The target is a SAV-6107-like HEPN domain-containing protein from Streptomycetaceae.

Target sequence: MNHDMVLRTRVLLLDEGRLGPTVELRAFRLMASVSPAAYLPKLSRALVASSSGLKRWARPELWPAFLEEAVAAAERMDVSDPLRADVLFEARDAYQAHLRAVGRLSEALPGSATATGPGRAERGGQ

Starting minibinder sequence: MKKLIDVKVFEYKLKGKTYFVVKITFEVGKDGEKEELTKTIAFKAKKGVAFLTEFDKPPSKEAKEIAKELKEKLKKADTKEEIEKVVKEVFN

Predicted starting complex, target first:
Amino acid sequence: MNHDMVLRTRVLLLDEGRLGPTVELRAFRLMASVSPAAYLPKLSRALVASSSGLKRWARPELWPAFLEEAVAAAERMDVSDPLRADVLFEARDAYQAHLRAVGRLSEALPGSATATGPGRAERGGQ
Amino acid sequence: MKKLIDVKVFEYKLKGKTYFVVKITFEVGKDGEKEELTKTIAFKAKKGVAFLTEFDKPPSKEAKEIAKELKEKLKKADTKEEIEKVVKEVFN
């Protein structure tokens, strides 16, 4: 790990919250690699905020990856950390909410190209 | 029940501003239940209005109280030497 890059990243985070959301996630990812106890919860919560609720990015193609990463970051937290249960629940809840929404959209679309079903179109011949 | 193990102070300059990163390794607790932690405190020199604080592992309540005192006293430190003095005073 580049020690100078870590120091610069800490200085950027001190810039009183003027970081854009892309830069903030990048900084949290770097800091989670060298200071996981402090930054895994911050990374997980930032990813949830970026993919769900009112502050989500207007880039929905990114939300599933953000949510997968948020769950993974929370799972990497020390099991003795009192924050872990809350952080992990928040990430998992957001991810499940996303999966339910995608599942409903998929179910709501008529079989415009192909319907995937367990049954068969054919009867009596079988 | 608190013991200073090490203090390292790094000074960094960016865009004409001076920043410090202070890494403080200390021990807290009683025999048989001691914990050793490293607290990193990063801040801008002279104003001390914003701090980043980090523990290397989840801290006990006792460790958090020591860290709170460190942060409050570091608000007035502007040099490497002043920072080291403040840290030593908290543990003496």

All structures and binding outcomes described here were computed, not measured.

## Candidate 1

The binder received Y12F, L14K, T25V and L52I. Its Y12 had hydrogen-bonded to target R8 and packed against R8 and V11, while L52 lay against target R10, L13 and L14. Binder L14 grazed target V11, and T25 had no steady contact.

This candidate was predicted to bind more weakly than the start. No reliable pose emerged, so the lost hydroxyl and the new charge near a valine were only possible explanations.

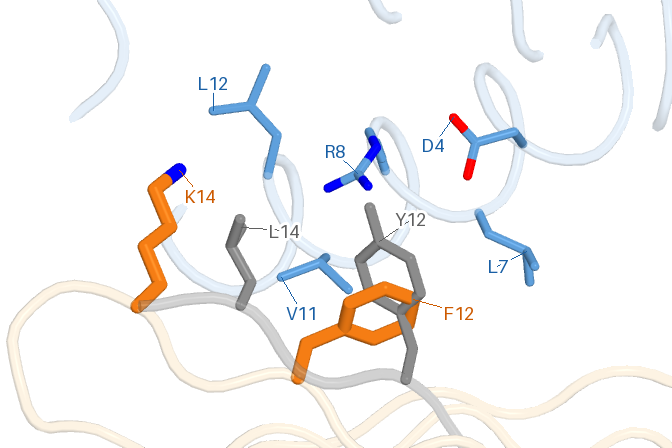
Y12F and L14K near target R8 and V11, with old side chains gray, new ones orange and target residues blue. These views use one predicted model apiece and draw its polar contacts as dashes; the text counts only contacts that most of the models share.

## Candidate 2

A45P, G48S, D56S and A67L changed binder positions with little contact: only D56 brushed target A37.

The result was a poorer predicted binder, and the start remained the running best. The complex could not be modelled confidently, and the old contacts offered no explanation.

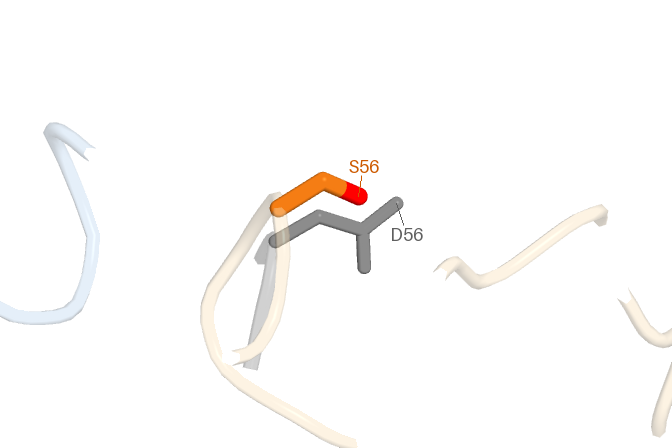
D56S, with no target residue close enough to draw.

## Candidate 3

Next came V28I, A42I and F51R. Binder A42 had grazed target R10 and L14, F51 had grazed target L14, and V28 had no lasting contact.

Predicted binding tightened, and all three replacements entered the running best. I42 packed against target R10, perhaps because a larger branched side chain could reach the arginine's hydrocarbon stem. R51 stayed marginal, I28 made no steady contact, and binder Y12 lost its hold on target R8 and V11.

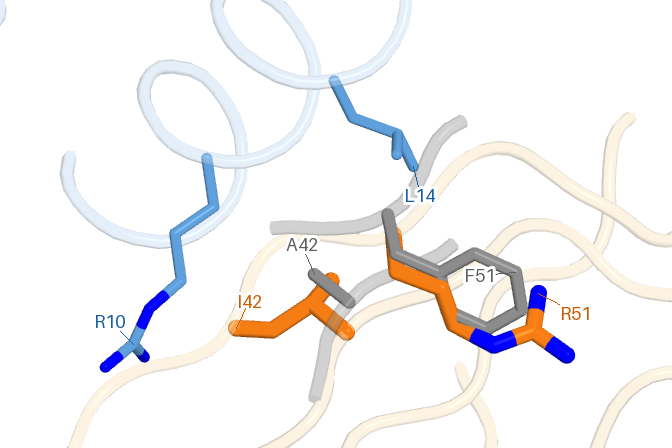
A42I and F51R beside target R10 and L14.

## Candidate 4

I42N, A50D and P58K were tried together. Binder I42 had rested on target R10, A50 had skimmed target L14, and the loop residue P58 had packed against target D78 and D81.

The candidate was predicted to bind far more weakly and had no dependable pose. Lysine might seem suited to aspartates, but losing the proline ring and the isoleucine's packing may have outweighed any attraction.

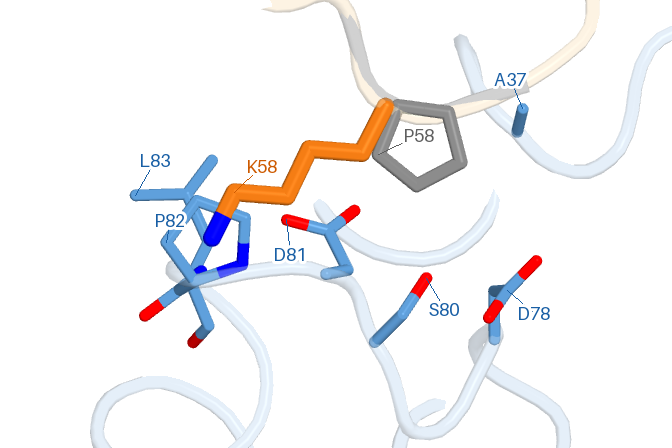
P58K near target D78 and D81, laid onto the earlier design's pose.

## Candidate 5

This candidate carried L14W, K44L, K57L and P58S. In the running best, binder L14 packed on target R8 and V11, K44 formed a salt bridge with target D15, K57 brushed target A37, and P58 met target D78 and D81.

It was a much poorer predicted binder. With no trustworthy pose, crowding by tryptophan, the missing salt bridge and a looser loop were all plausible causes.

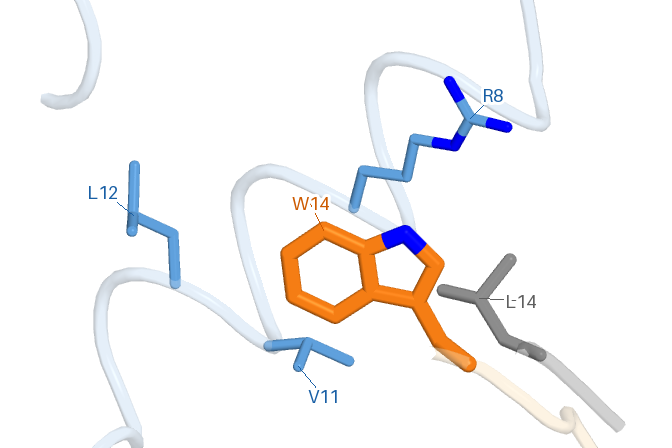
L14W beside target R8, V11 and L12.

## Candidate 6

I24L, G32K and F43K accompanied P58K. Apart from P58 on the target's aspartates, only F43 reached the target, grazing its L14.

Predicted binding was far weaker, and the binder could not be placed confidently. Proline loss was again a suspect, although replacing phenylalanine with lysine might also have disturbed the fold.

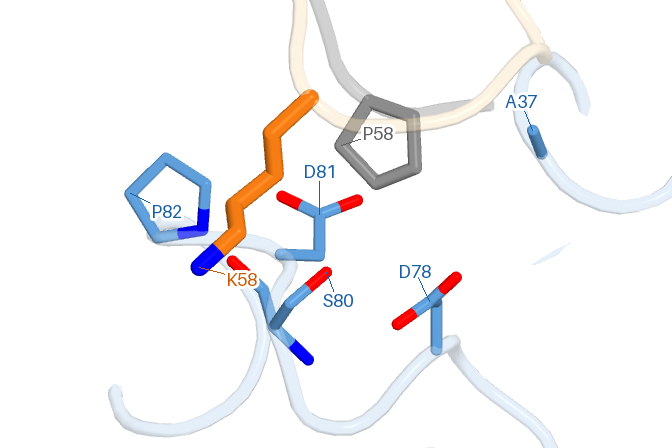
P58K overlaid on the earlier design's pose, near target D78 and D81.

## Candidate 7

I42A, K44P and P58N altered the binder residues that contacted target R10, D15 and the D78/D81 pair, respectively.

A much poorer predicted binder resulted. A42 packed on target L14 instead of R10, P44 made no salt bridge, and N58 kept only target D81. These losses probably added up, and proline, lacking a backbone NH, may have disrupted the strand.

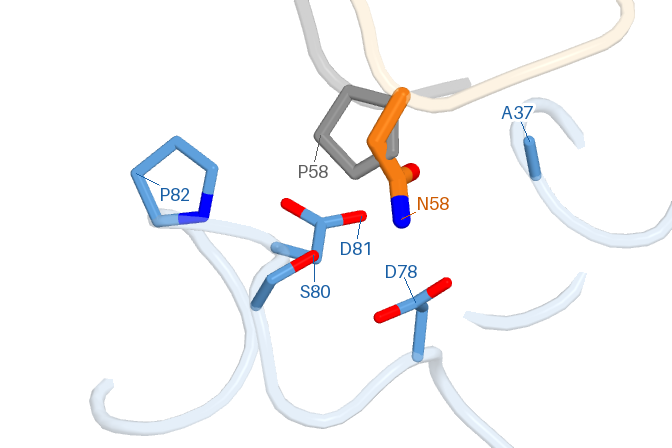
P58N beside target D78 and D81.

## Candidate 8

The replacements were F10E, K23T, R51F and L52N. Binder F10 and K23 had no steady contacts, R51 skimmed target L14, and L52 packed against target R10, L13 and L14.

This candidate was predicted to bind more tightly and became the running best. E10 hydrogen-bonded to target H3 and packed on L7, while N52 and the restored F51 touched only lightly. Binder Y12 regained packing on target R8 and V11, and binder L14 reached target L12. The glutamate may have anchored this edge, and removing positive charges may have suited an arginine-bearing surface.

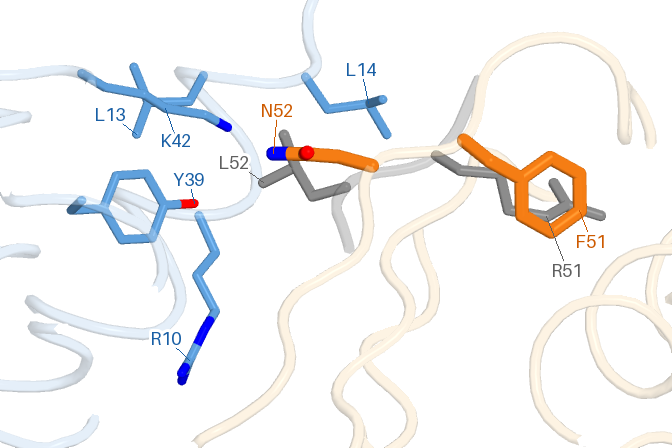
L52N and R51F near target R10, L13, L14 and Y39.

## Candidate 9

K39L, T40W, T53D and D56S followed. Binder T40 had packed on target R10 and D56 had brushed target A37, while the others lacked steady contacts.

The outcome was a better predicted binder, so all four were carried forward. W40 packed on target R10, S56 still brushed A37, and L39 and D53 stayed out of steady contact. A broad aromatic ring suits arginine and may have helped, though it was not tested alone.

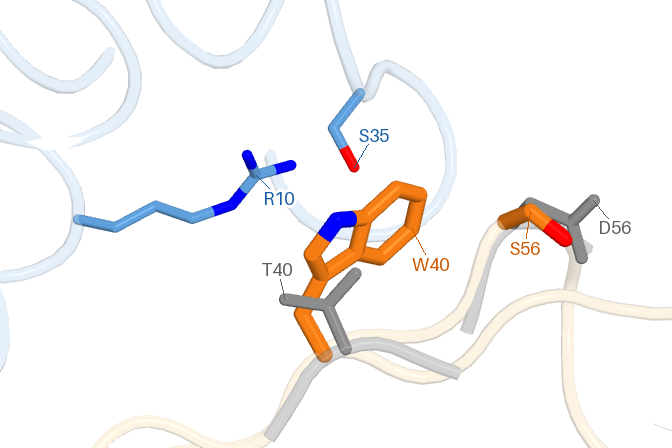
T40W and D56S with target R10 and S35.

## Candidate 10

This candidate combined Y12F, I28E, I42G and A50N. By now binder Y12 packed on target L7, R8 and V11, and I42 on target R10, V11 and L14. A50 grazed target L14, and I28 had no steady partner.

It was predicted to bind far more weakly. F12 kept the tyrosine's packing, but G42 merely skimmed target L14, and binder E54 lost its packing on target R10. New bonds from binder N50 to target E16 and binder K17 to target D15 apparently could not offset the lost packing.

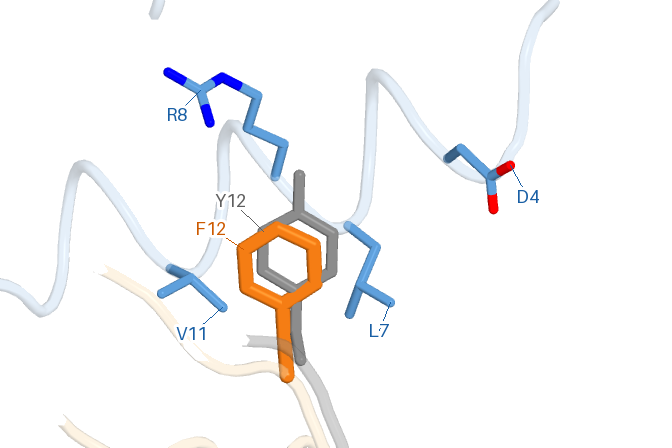
Y12F against target L7, R8 and V11.

## Candidate 11

W40S and I42A shrank two binder side chains resting on target R10, while D53E changed one without steady contact.

Predicted binding weakened. S40 only grazed target R10, and A42 kept just target L14. Binder V21 picked up packing on target R10, and N52 traded packing on target L14 for a hydrogen bond to Y39. Reduced cover over R10 and V11 was the likely cost.

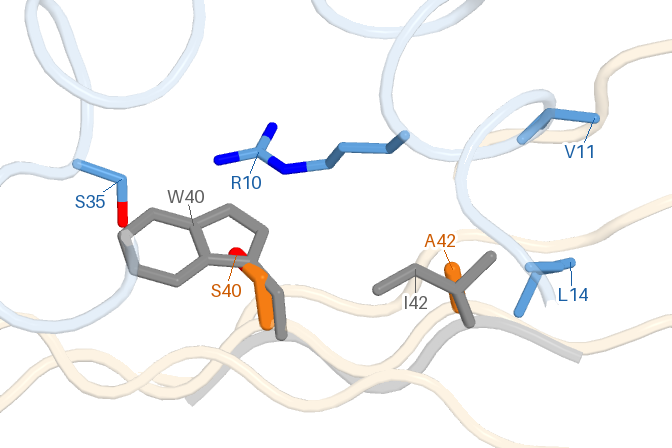
I42A and W40S near target R10, V11 and L14.

## Candidate 12

Here the binder received E10R, F43L, S56D and K57L. Its E10 had bonded to target H3 and packed on L7, F43 had skimmed target L14, and S56 and K57 had brushed target A37.

This was a far poorer predicted binder, lacking a credible pose. Arginine could not accept a hydrogen bond as glutamate did, which may have contributed.

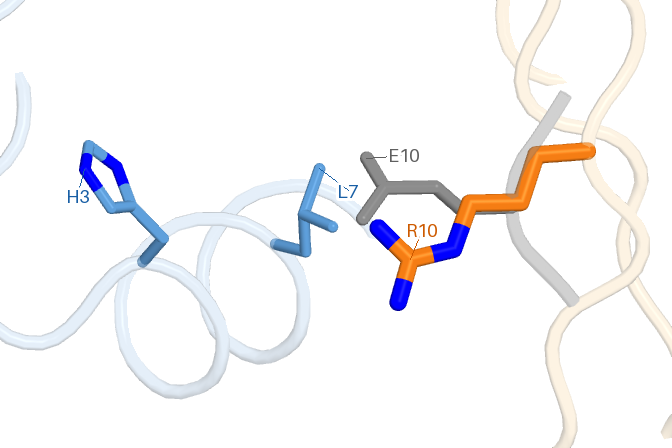
E10R beside target H3 and L7.

## Candidate 13

E10D, E54N and F55S came next. Binder E54 had formed a salt bridge with target R10, hydrogen-bonded to S35 and Y39, and packed on R10, A38 and Y39. E10 met target H3 and L7, while F55 grazed target S35, A37 and A38.

The candidate was predicted to bind much more weakly, and its placement was uncertain. Both glutamates had been shortened and one neutralized, plausibly breaking their polar contacts.

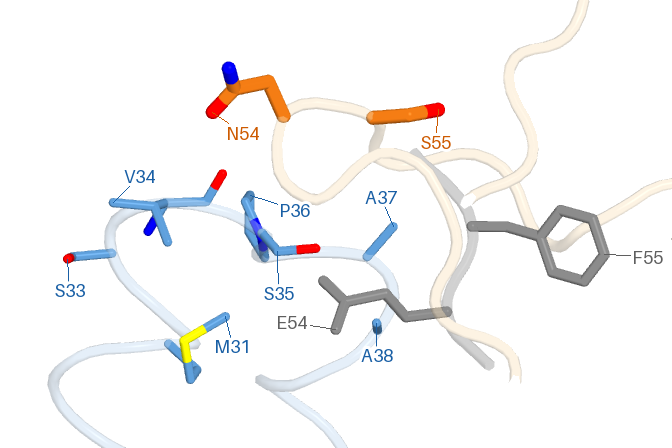
E54N and F55S near target S35, A37 and A38, laid onto the earlier design's pose.

## Candidate 14

The replacements were K44N, N52H, K57P and P58E. In the running best, N52 hydrogen-bonded to the backbone of target L13 and packed on target L14. Binder K44 grazed target L14, K57 grazed target A37, and P58 lay on target D78 and D81.

Binding was predicted to be far weaker, with no reliable pose. Glutamate may have been repelled by the aspartates, and histidine may have fitted the backbone contact poorly.

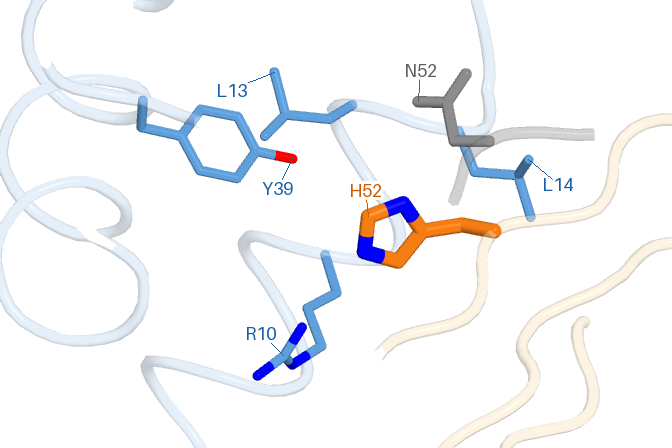
N52H near target L13, L14 and Y39.

## Candidate 15

E10L, Y12F, L14K and N52I were combined. Binder E10, Y12 and L14 had together covered target H3, L7, R8, V11 and L12, and N52 had bonded to the target's L13 backbone.

The candidate proved a much poorer predicted binder and gave no convincing pose. Leucine and isoleucine side chains cannot hydrogen-bond, and lysine probably suited the nonpolar target V11 and L12 badly.

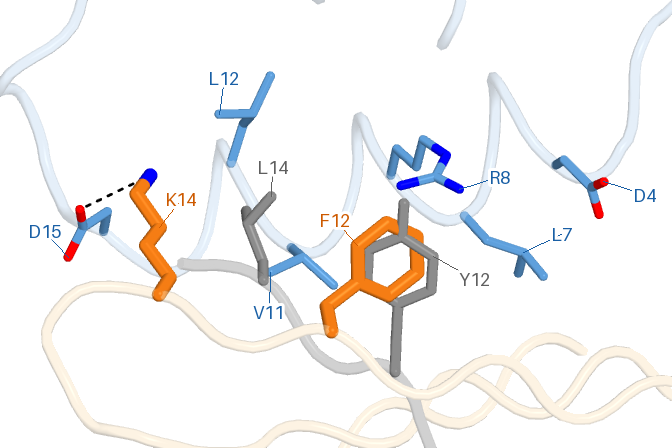
Y12F and L14K near target R8, V11 and L12.

## Candidate 16

E10R, Y12T and N52E changed the binder's contacts with target H3 and L7, with L7, R8 and V11, and with L13 and L14, respectively.

Predicted binding fell sharply, and no pose was dependable. Threonine offered less packing surface than tyrosine, and neither charged replacement was likely to reproduce the old hydrogen bond.

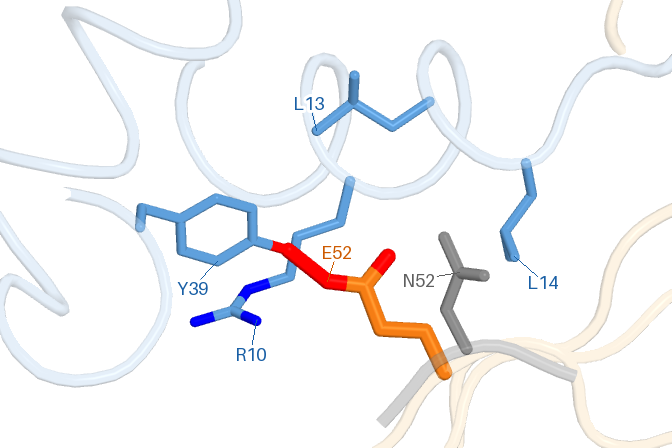
N52E near target R10, L13 and L14.

## Candidate 17

This candidate carried Y12F, V21Q, K44Y and F51I. Binder Y12 had packed on target L7, R8 and V11, and V21 on target L7. K44 and F51 had skimmed target L14.

It was predicted to bind more weakly. Q21 kept target L7 and added packing and a hydrogen bond with R10, while Y44 and I51 stayed marginal. However, F12 lost target R8, binder E10 lost target L7, and binder L14 shifted from target L12 to R8. The first strand may have sat less well.

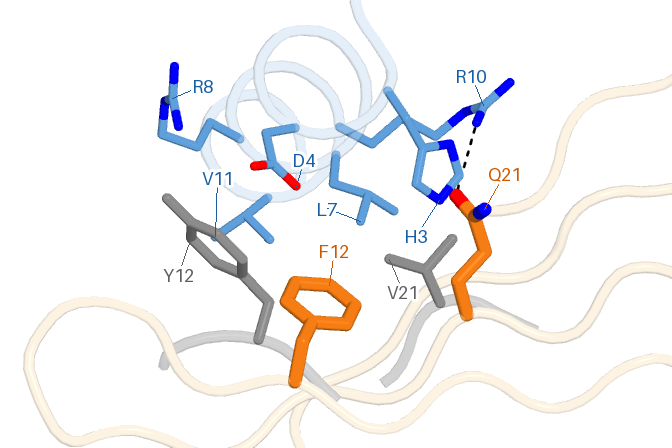
Y12F and V21Q near target L7, R8, R10 and V11.

## Candidate 18

W40S, K47H and N52Q were tried together. Binder W40 had packed on target R10, N52 had engaged target L13 and L14, and K47 had no steady contact.

The result was a poorer predicted binder. S40 and Q52 made only glancing contacts, and H47 made no steady ones. Serine was probably too small to cover the arginine, and glutamine perhaps too long for the backbone bond.

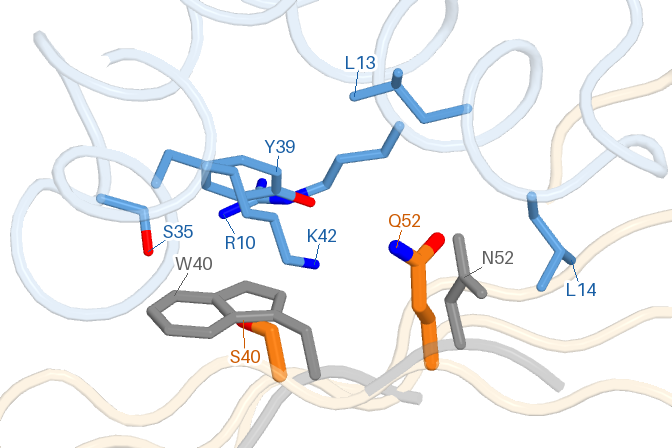
N52Q and W40S near target R10, L13 and L14.

## The overall best and its lessons

Candidate 9 was the overall best, predicted to bind far more tightly than the start through a confidently modelled interface. It retained F10E, K23T, V28I, K39L, T40W, A42I, L52N, T53D and D56S.

Final sequence: MKKLIDVKVEEYKLKGKTYFVVTITFEIGKDGEKEELTLWIIFKAKKGVAFNDEFSKPPSKEAKEIAKELKEKLKKADTKEEIEKVVKEVFN

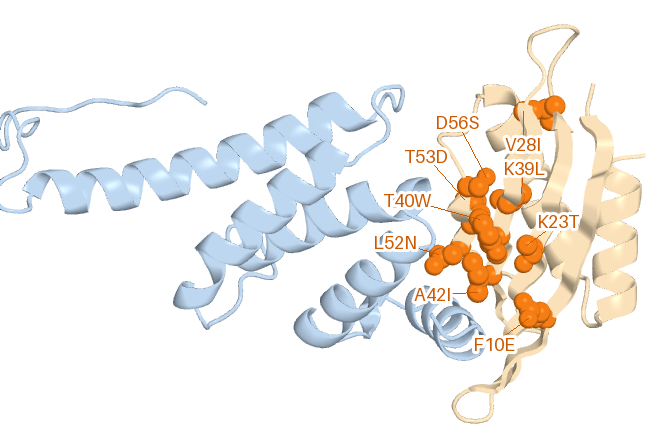
The final complex, with the target pale blue, the binder pale orange and side chains differing from the start as orange spheres.

Because replacements always came in groups, individual preferences remained inferences. The predictions favored nonpolar and aromatic binder strands across the target's helical L7, V11, L12 and L14, using Y12, L14, Y19, V21 and I42. Around target R10, they favored bulk from binder W40 and I42, plus E54, whose carboxylate also reached target S35 and Y39.

Elsewhere they favored glutamate at binder position 10 for target H3, asparagine at 52 for the target's L13 backbone, and proline at 58 against target D78 and D81. Candidates fared worse whenever they shrank binder W40 or I42, put lysine at 14, or replaced E10, Y12, N52, E54 or P58. Extra polar contacts did not rescue predicted binding when existing packing was lost.